Client: An arginine on a helix of my target, a gammaproteobacterial D-aminoacyl-tRNA deacylase, meets several residues of my nanobody's CDR3.

Target: MKALLQRVTSAHVTVDQTMVSSIGSGVLVFLAVLKGDGPDQADWLANKIVRYRIFPSEDRPMDRSLVDIEGDALVVPQFTLAAQTARGNRPDFSQAMAPEEARDLFEYFVTSLRSIHPKVKVGSFQENMQVSLVNDGPVTIFLSREPAPVQE

Starting nanobody: QVKLEESGGGSVQAGGSLRLSCAASGHTSGIALMGWFRQVPGKEREGVARIFTKGGYTWYADSVRDRFTISQDNAKNTVYLQMNSLKLEDTAIYYCTLLYELSLFSSDAFLVWGQGTQVTVSS

A model of the two together, with the target as the first chain:
């Protein structure tokens, strides 16, 4: 499971010119669900996102977590993070989980995240979204949690 | 509005088994997670097991993995915790928990706790 985190002063999602979600200071999370992902990857990423120290304190520029600042998270499904880019110039998304299965695990991820940090808003599980953000820093962090190799 | 009805528990010798049960009643749409926390008096509550009711995804604390099994009966809005190979350290008050949401896109999520069920494991 892959997540791209951006520290924001604001972010929002618009679908068909209607704002569907909006946050102030916090983190924008783009999430991709890959083949072989399960609840363990979701739980690991959810816990990591809320505790990763990317917010400033009085003394240090990257010292506080999302939980520490009581900030907002905006979670956006972004299967294109699954792109395999090493060959050619056509994006290959074959590692992305099938849409129906991906939706179920995405919903689990949001629920897992809300169980430890309730200030979570969600974009739209539709193909067409406009995501607006003000990156604060800039600060952008890539997180990845892959399933262990299959063992019997 | 949503109420939890807990049953099961009691006393058992080490190596024995118990089955806990928790039924949700009231407005049951939007239920996301059901499961158990446990508490030893004087210590913080710890998560034991949970199930995501829509997808059936489960989570277990490392201390109970492979010994405890959580399952659901969606027709009854009921979850079960099968507790096998019980150890002295499993002695605690077990609280059924439920997290429900009005929708995935709502900012409102509600955590409901049961009254608790004593589990006592003796040697």
């Amino acid at each position: 499971m892959k997540a791209l985190l951006q520290r924001v002063t604001s972010a929002h999602v618009t679908v068909d010119q209607t704002m569907v979600s909006s946050i102030g200071s916090g983190v924008l999370v783009f999430l991709a669900v890959l083949k072989g992902d399960g609840p363990d990857q979701a739980d690991w990423l959810a816990n990591k996102i809320v505790r990763y120290r990317i917010f400033p304190s009085e003394d240090r520029p990257m010292d506080r977590s999302l939980v520490d600042i009581e900030g907002d998270a905006l979670v956006v499904p972004q299967f294109t993070l699954a792109a395999q880019t090493a060959r050619g110039n056509r994006p290959d998304f074959s590692q992305a989980m099938a849409p129906e299965e991906a939706r179920d695990l995405f919903e689990y991820f949001v629920t897992s995240l809300r169980s430890i940090h309730p200030k979570v808003k969600v974009g739209s599980f539709q193909e067409n979204m406009q995501v607006s953000l003000v990156n604060d820093g800039p600060v952008t962090i890539f997180l990845s949690r892959e399933p262990a190799p299959v063992q019997e | 509005q949503v109420k939890l009805e807990e049953s099961g528990g009691g006393s058992v010798q080490a190596g024995g088994s118990l089955r806990l049960s928790c039924a949700a009643s009231g407005h049951t749409s939007g239920i996301a997670l059901m499961g158990w926390f446990r508490q030893v008096p004087g210590k913080e509550r710890e998560g034991v097991a949970r199930i995501f009711t829509k997808g059936g995804y489960t989570w277990y604390a490392d201390s109970v993995r492979d010994r405890f099994t959580i399952s659901q009966d969606n027709a009854k809005n009921t979850v079960y915790l099968q507790m096998n190979s019980l150890k002295l350290e499993d002695t605690a008050i077990y609280y059924c928990t439920l997290l429900y949401e009005l929708s995935l896109f709502s900012s409102d999520a509600f955590l409901v706790w049961g009254q608790g069920t004593q589990v006592t494991v003796s040697s």

Consultant: That is R114, numbering each chain sequentially. Its helix also presents D104, E107, Y108 and T111. All structures and outcomes here are computed, with each edit's effect inferred from a modelled interface rather than measured. Each round is compared with the baseline, the best design so far.

Client: What does L33F+S103N do? In CDR1, L33 rests on the target's T111, while CDR3's S103 grazes R114.

Consultant: Predicted binding is reduced. No reliable pose emerges, so contacts cannot explain the loss.

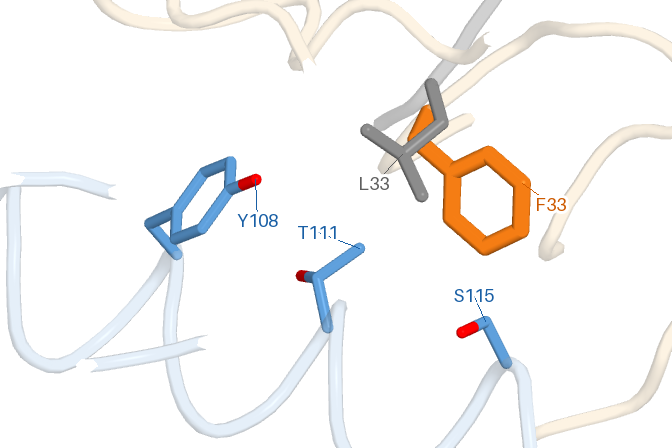
L33F near target Y108, T111 and S115, with the old side chain gray, the new one orange and target residues blue. The close-ups each come from a single predicted structure, whose polar contacts are dashed; the description keeps to bonds found in a majority of the models.

Client: And L33F alone, replacing that leucine against T111?

Consultant: Again a predicted loss, with an uncertain pose. Phenylalanine suffices to cause it, perhaps through its bulk.

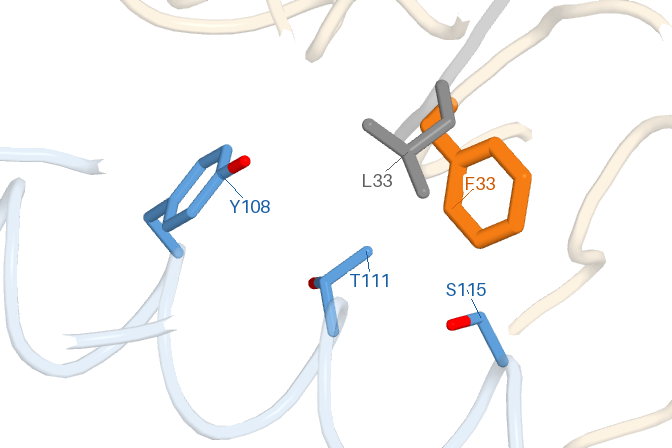
L33F beside target Y108, T111 and S115.

Client: What about G55R? This CDR2 glycine has no steady target contact.

Consultant: Predicted binding is greatly improved. R55 forms a salt bridge with the target's D104, and the binder's E101 gains a hydrogen bond to T111. The long, positive side chain probably reaches an acid that glycine cannot. G55R enters the baseline.

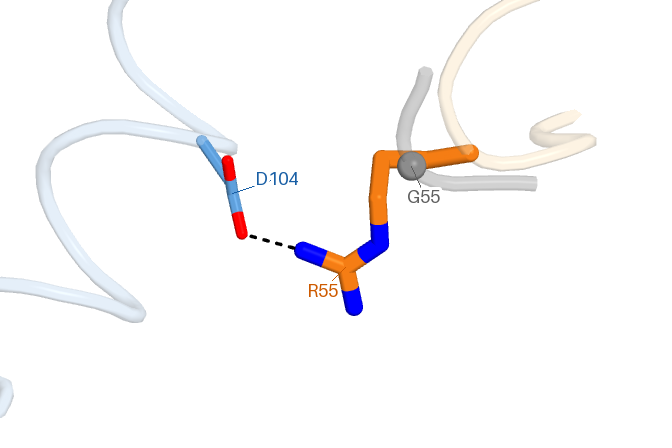
G55R with target D104.

Client: Next is Y57W+L104I. CDR2's Y57 touches target P39 and Y108. CDR3's L104 contacts target F106, E107, V110, V122 and F125, and makes a backbone hydrogen bond to R114.

Consultant: The pair gives a predicted gain, and both are carried forward. W57 adds target D104 and L105 to the tyrosine's partners, while I104 keeps all the leucine's except F125. The broader ring may cover the surface better, but neither edit can be credited separately.

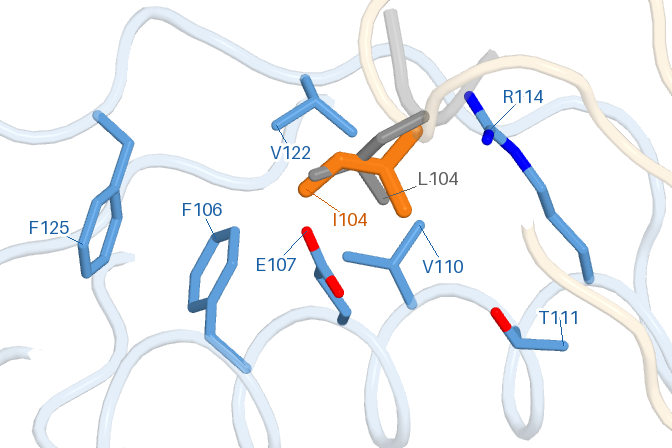
L104I among target F106, E107, V110, R114, V122 and F125.

Client: How does R55Y+I104Q fare? R55 pairs with target D104, and I104 lies against F106, E107, V110 and V122.

Consultant: Predicted binding is sharply reduced, and the model finds no dependable pose. Removing the charge or putting a polar amide on a largely hydrophobic patch could each be responsible.

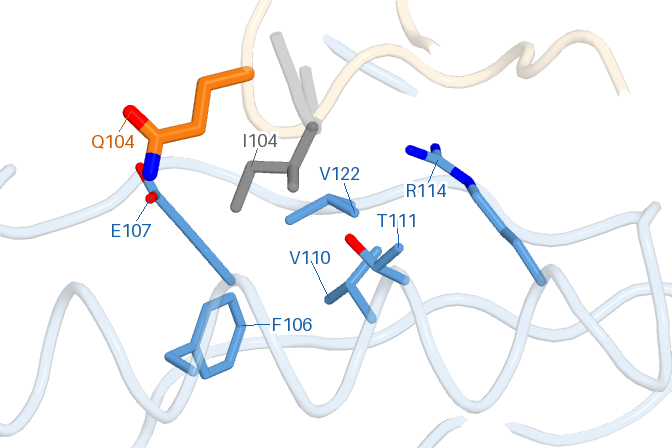
I104Q laid onto the baseline's pose, near target F106, V110, R114 and V122.

Client: Consider E101R in CDR3. The glutamate hydrogen-bonds to target T111 and forms a salt bridge with R114.

Consultant: It is predicted to impair binding. R101 lies against R114 with both polar interactions gone, so attraction has probably become repulsion.

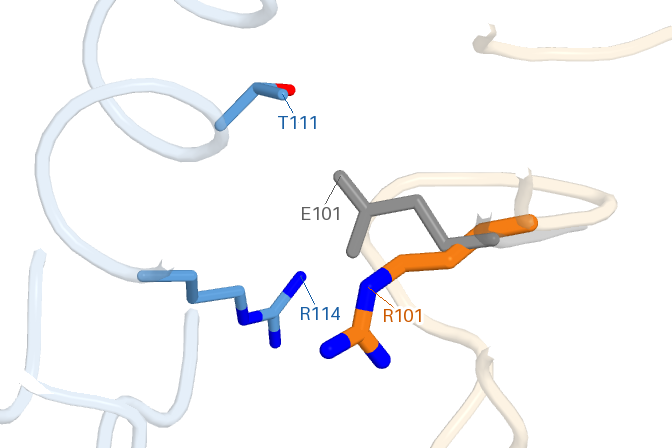
E101R with target T111 and R114.

Client: And A109Y, at a CDR3 alanine with no consistent target contact?

Consultant: Predicted binding is essentially unchanged, so alanine stays. Y109 leans on target R114 and P118 and hydrogen-bonds to the P118 backbone, but added contacts need not bring a gain.

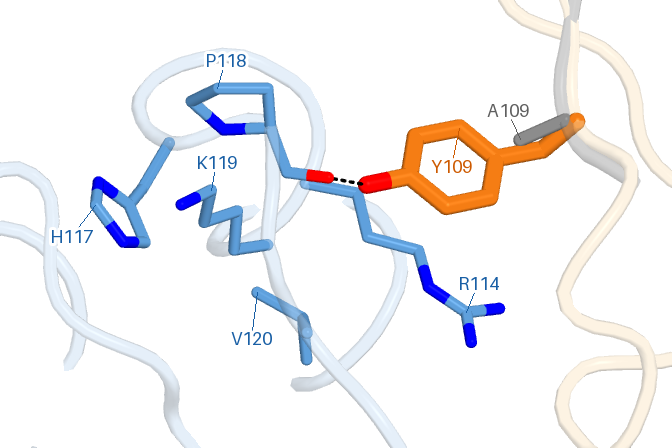
A109Y near target R114, P118 and V120.

Client: What of L99N+E101Y? CDR3's L99 touches target R114 and S115, and E101 bonds with T111 and R114.

Consultant: The result is a large predicted loss. N99 has no steady contact, and Y101 rests on T111 and R114 without the hydrogen bond or salt bridge. Lost packing and lost charge pairing may both contribute.

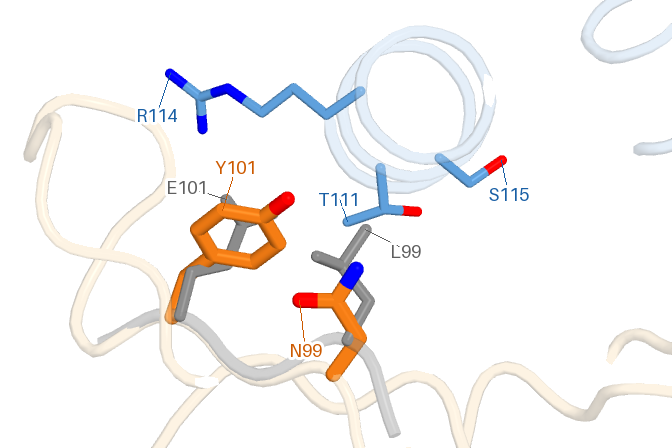
L99N+E101Y with target T111, R114 and S115.

Client: Suppose L33F+F52Y. L33 meets target T111, and CDR2's F52 meets Y108.

Consultant: Predicted binding is about level, and neither edit is kept. F33 spreads over Y108, T111, S112 and S115, and Y52 touches Y108 and T111. Meanwhile the binder's I31 loses its contacts and R50 its hydrogen bond to S115, possibly offsetting the additions.

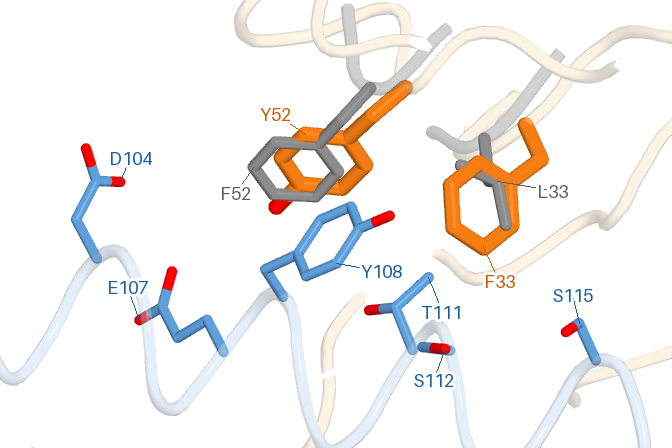
L33F+F52Y near target Y108, T111, S112 and S115.

Client: Now R50N+A109Y. CDR2's R50 forms a salt bridge with target D43 and hydrogen bonds to S112 and S115, while A109 has no steady partner.

Consultant: Together they are predicted to improve binding, and both join the baseline. N50 only brushes Y108, but the binder's W59 now reaches D43, and F52 reaches T111. Y109 lies on R114 and P118, hydrogen-bonding to the backbones of P118 and V120. Since A109Y alone makes no predicted difference, R50N appears to matter, by itself or in combination. A shorter side chain may let its neighbors settle closer.

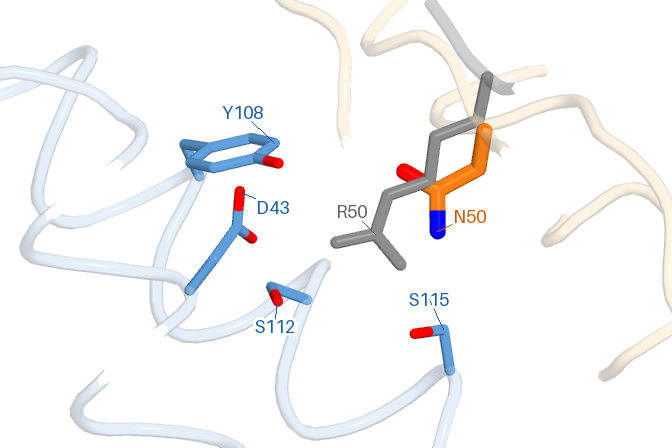
R50N with target D43, Y108, S112 and S115.

Client: What happens with E101R+F105Y? E101 holds target T111 and R114, and CDR3's F105 covers target V122, G123, S124 and F125.

Consultant: Predicted binding is strongly reduced. The pose shifts, pairing R101 with target E107 but placing it near the positive R103. The binder's K54 loses its bridge to E107, and Y105 only skims the target. The charge reversal may be dislodging the nanobody, though this round cannot separate the edits.

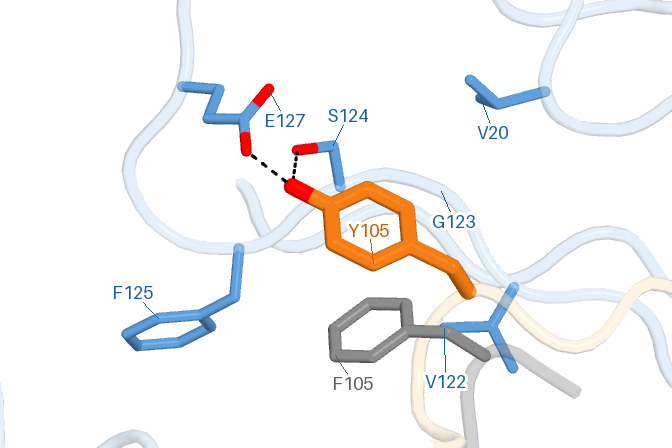
F105Y near target V20, V122, G123, S124, F125 and E127.

Client: Then E101R alone on this baseline, replacing the partner of T111 and R114?

Consultant: It brings a large predicted loss too. The pose again moves, with R101 bridging to target E107 near R103, and K54 losing E107. Arginine alone is enough, apparently because the new salt bridge cannot make up for those surrendered.

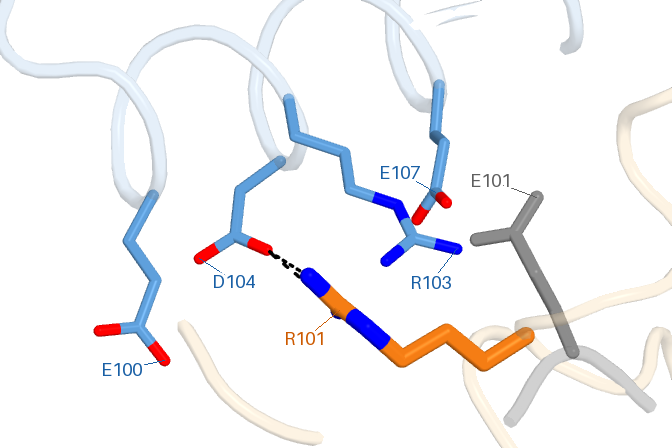
E101R with the old binder laid onto the new pose, near target R103, D104 and E107.

Client: How about L33F here, where the leucine still touches target T111?

Consultant: It is predicted to impair binding severely. F33 adds Y108, but the binder's F52 loses T111, W59 loses D43, and F105 loses G123. The ring may disturb the closer fit this baseline achieves.

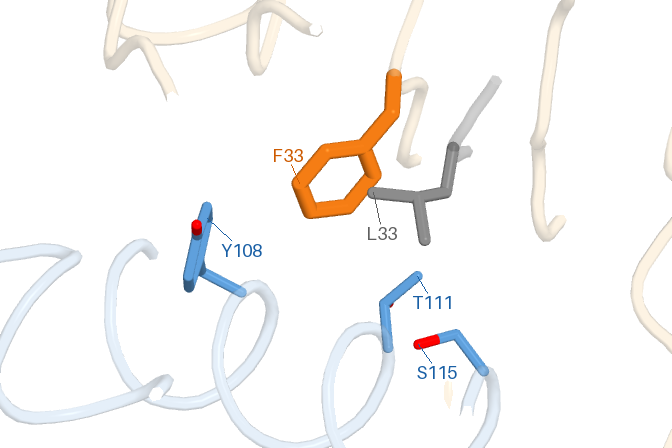
L33F against target Y108, T111 and S115.

Client: And L33F+F105Y, with L33 on target T111 and F105 along V122 to F125?

Consultant: Predicted binding is again much reduced. F33 touches Y108 and T111, while Y105 keeps V122 and G123 and hydrogen-bonds to the F125 backbone. L33F could account for the loss, and the new bond does not rescue it.

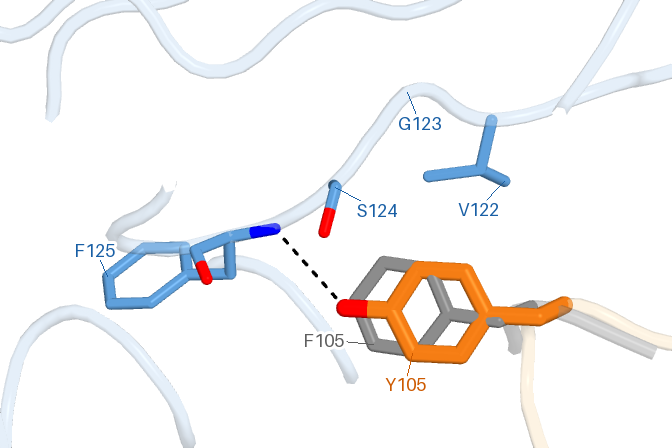
F105Y with target V122, G123, S124 and F125.

Client: What about F52M+F105Y? F52 rests on target Y108 and T111, and F105 on V122 to F125.

Consultant: That gives a predicted loss. M52 retains only Y108, Y105 only V122, and the binder's K54 loses its bridges to D104 and E107. Poorer packing at either position could be the cause.

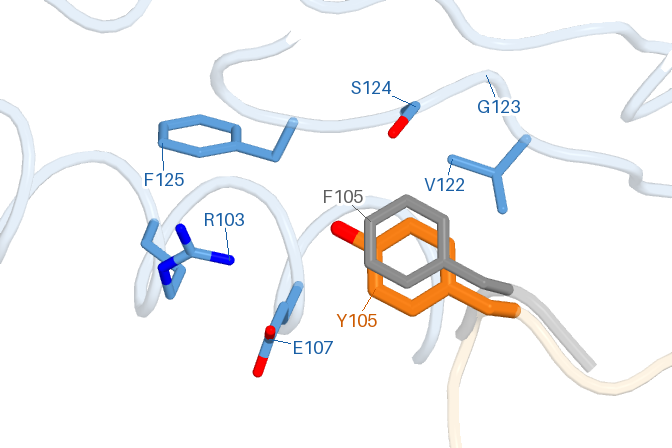
F105Y near target V122, G123, S124 and F125.

Client: Which design is best overall?

Consultant: The one carrying R50N+G55R+Y57W+L104I+A109Y. Its modelled interface is confident, and its predicted binding is greatly improved over the start.

Final nanobody: QVKLEESGGGSVQAGGSLRLSCAASGHTSGIALMGWFRQVPGKEREGVANIFTKRGWTWYADSVRDRFTISQDNAKNTVYLQMNSLKLEDTAIYYCTLLYELSIFSSDYFLVWGQGTQVTVSS

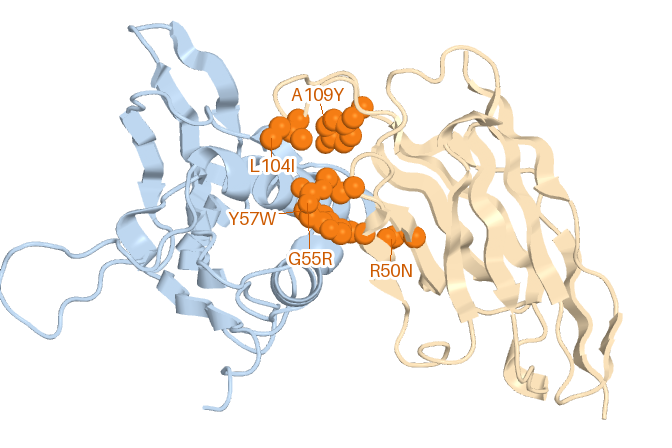
The final complex, with the target pale blue, the binder pale orange and side chains that differ from the start as orange spheres.

Client: So what does this target want?

Consultant: The predictions favor matched charges along the helix: binder R55 and K54 facing target D104 and E107, and binder E101 facing R114. They also favor hydrophobic packing, with binder F52 and W57 around target Y108, L33 and L99 on T111, I104 against V110 and V122, and F105 along V122 to F125. Binder N50 and Y109 are favored as a pair.

Avoid arginine at binder position 101, and phenylalanine at 33, which at best breaks even in combination. Polar residues at 99 or 104 and tyrosine at 105 appear only in combinations with predicted losses, so those warnings are less certain. Extra contacts alone do not ensure a predicted gain, especially when they displace existing ones.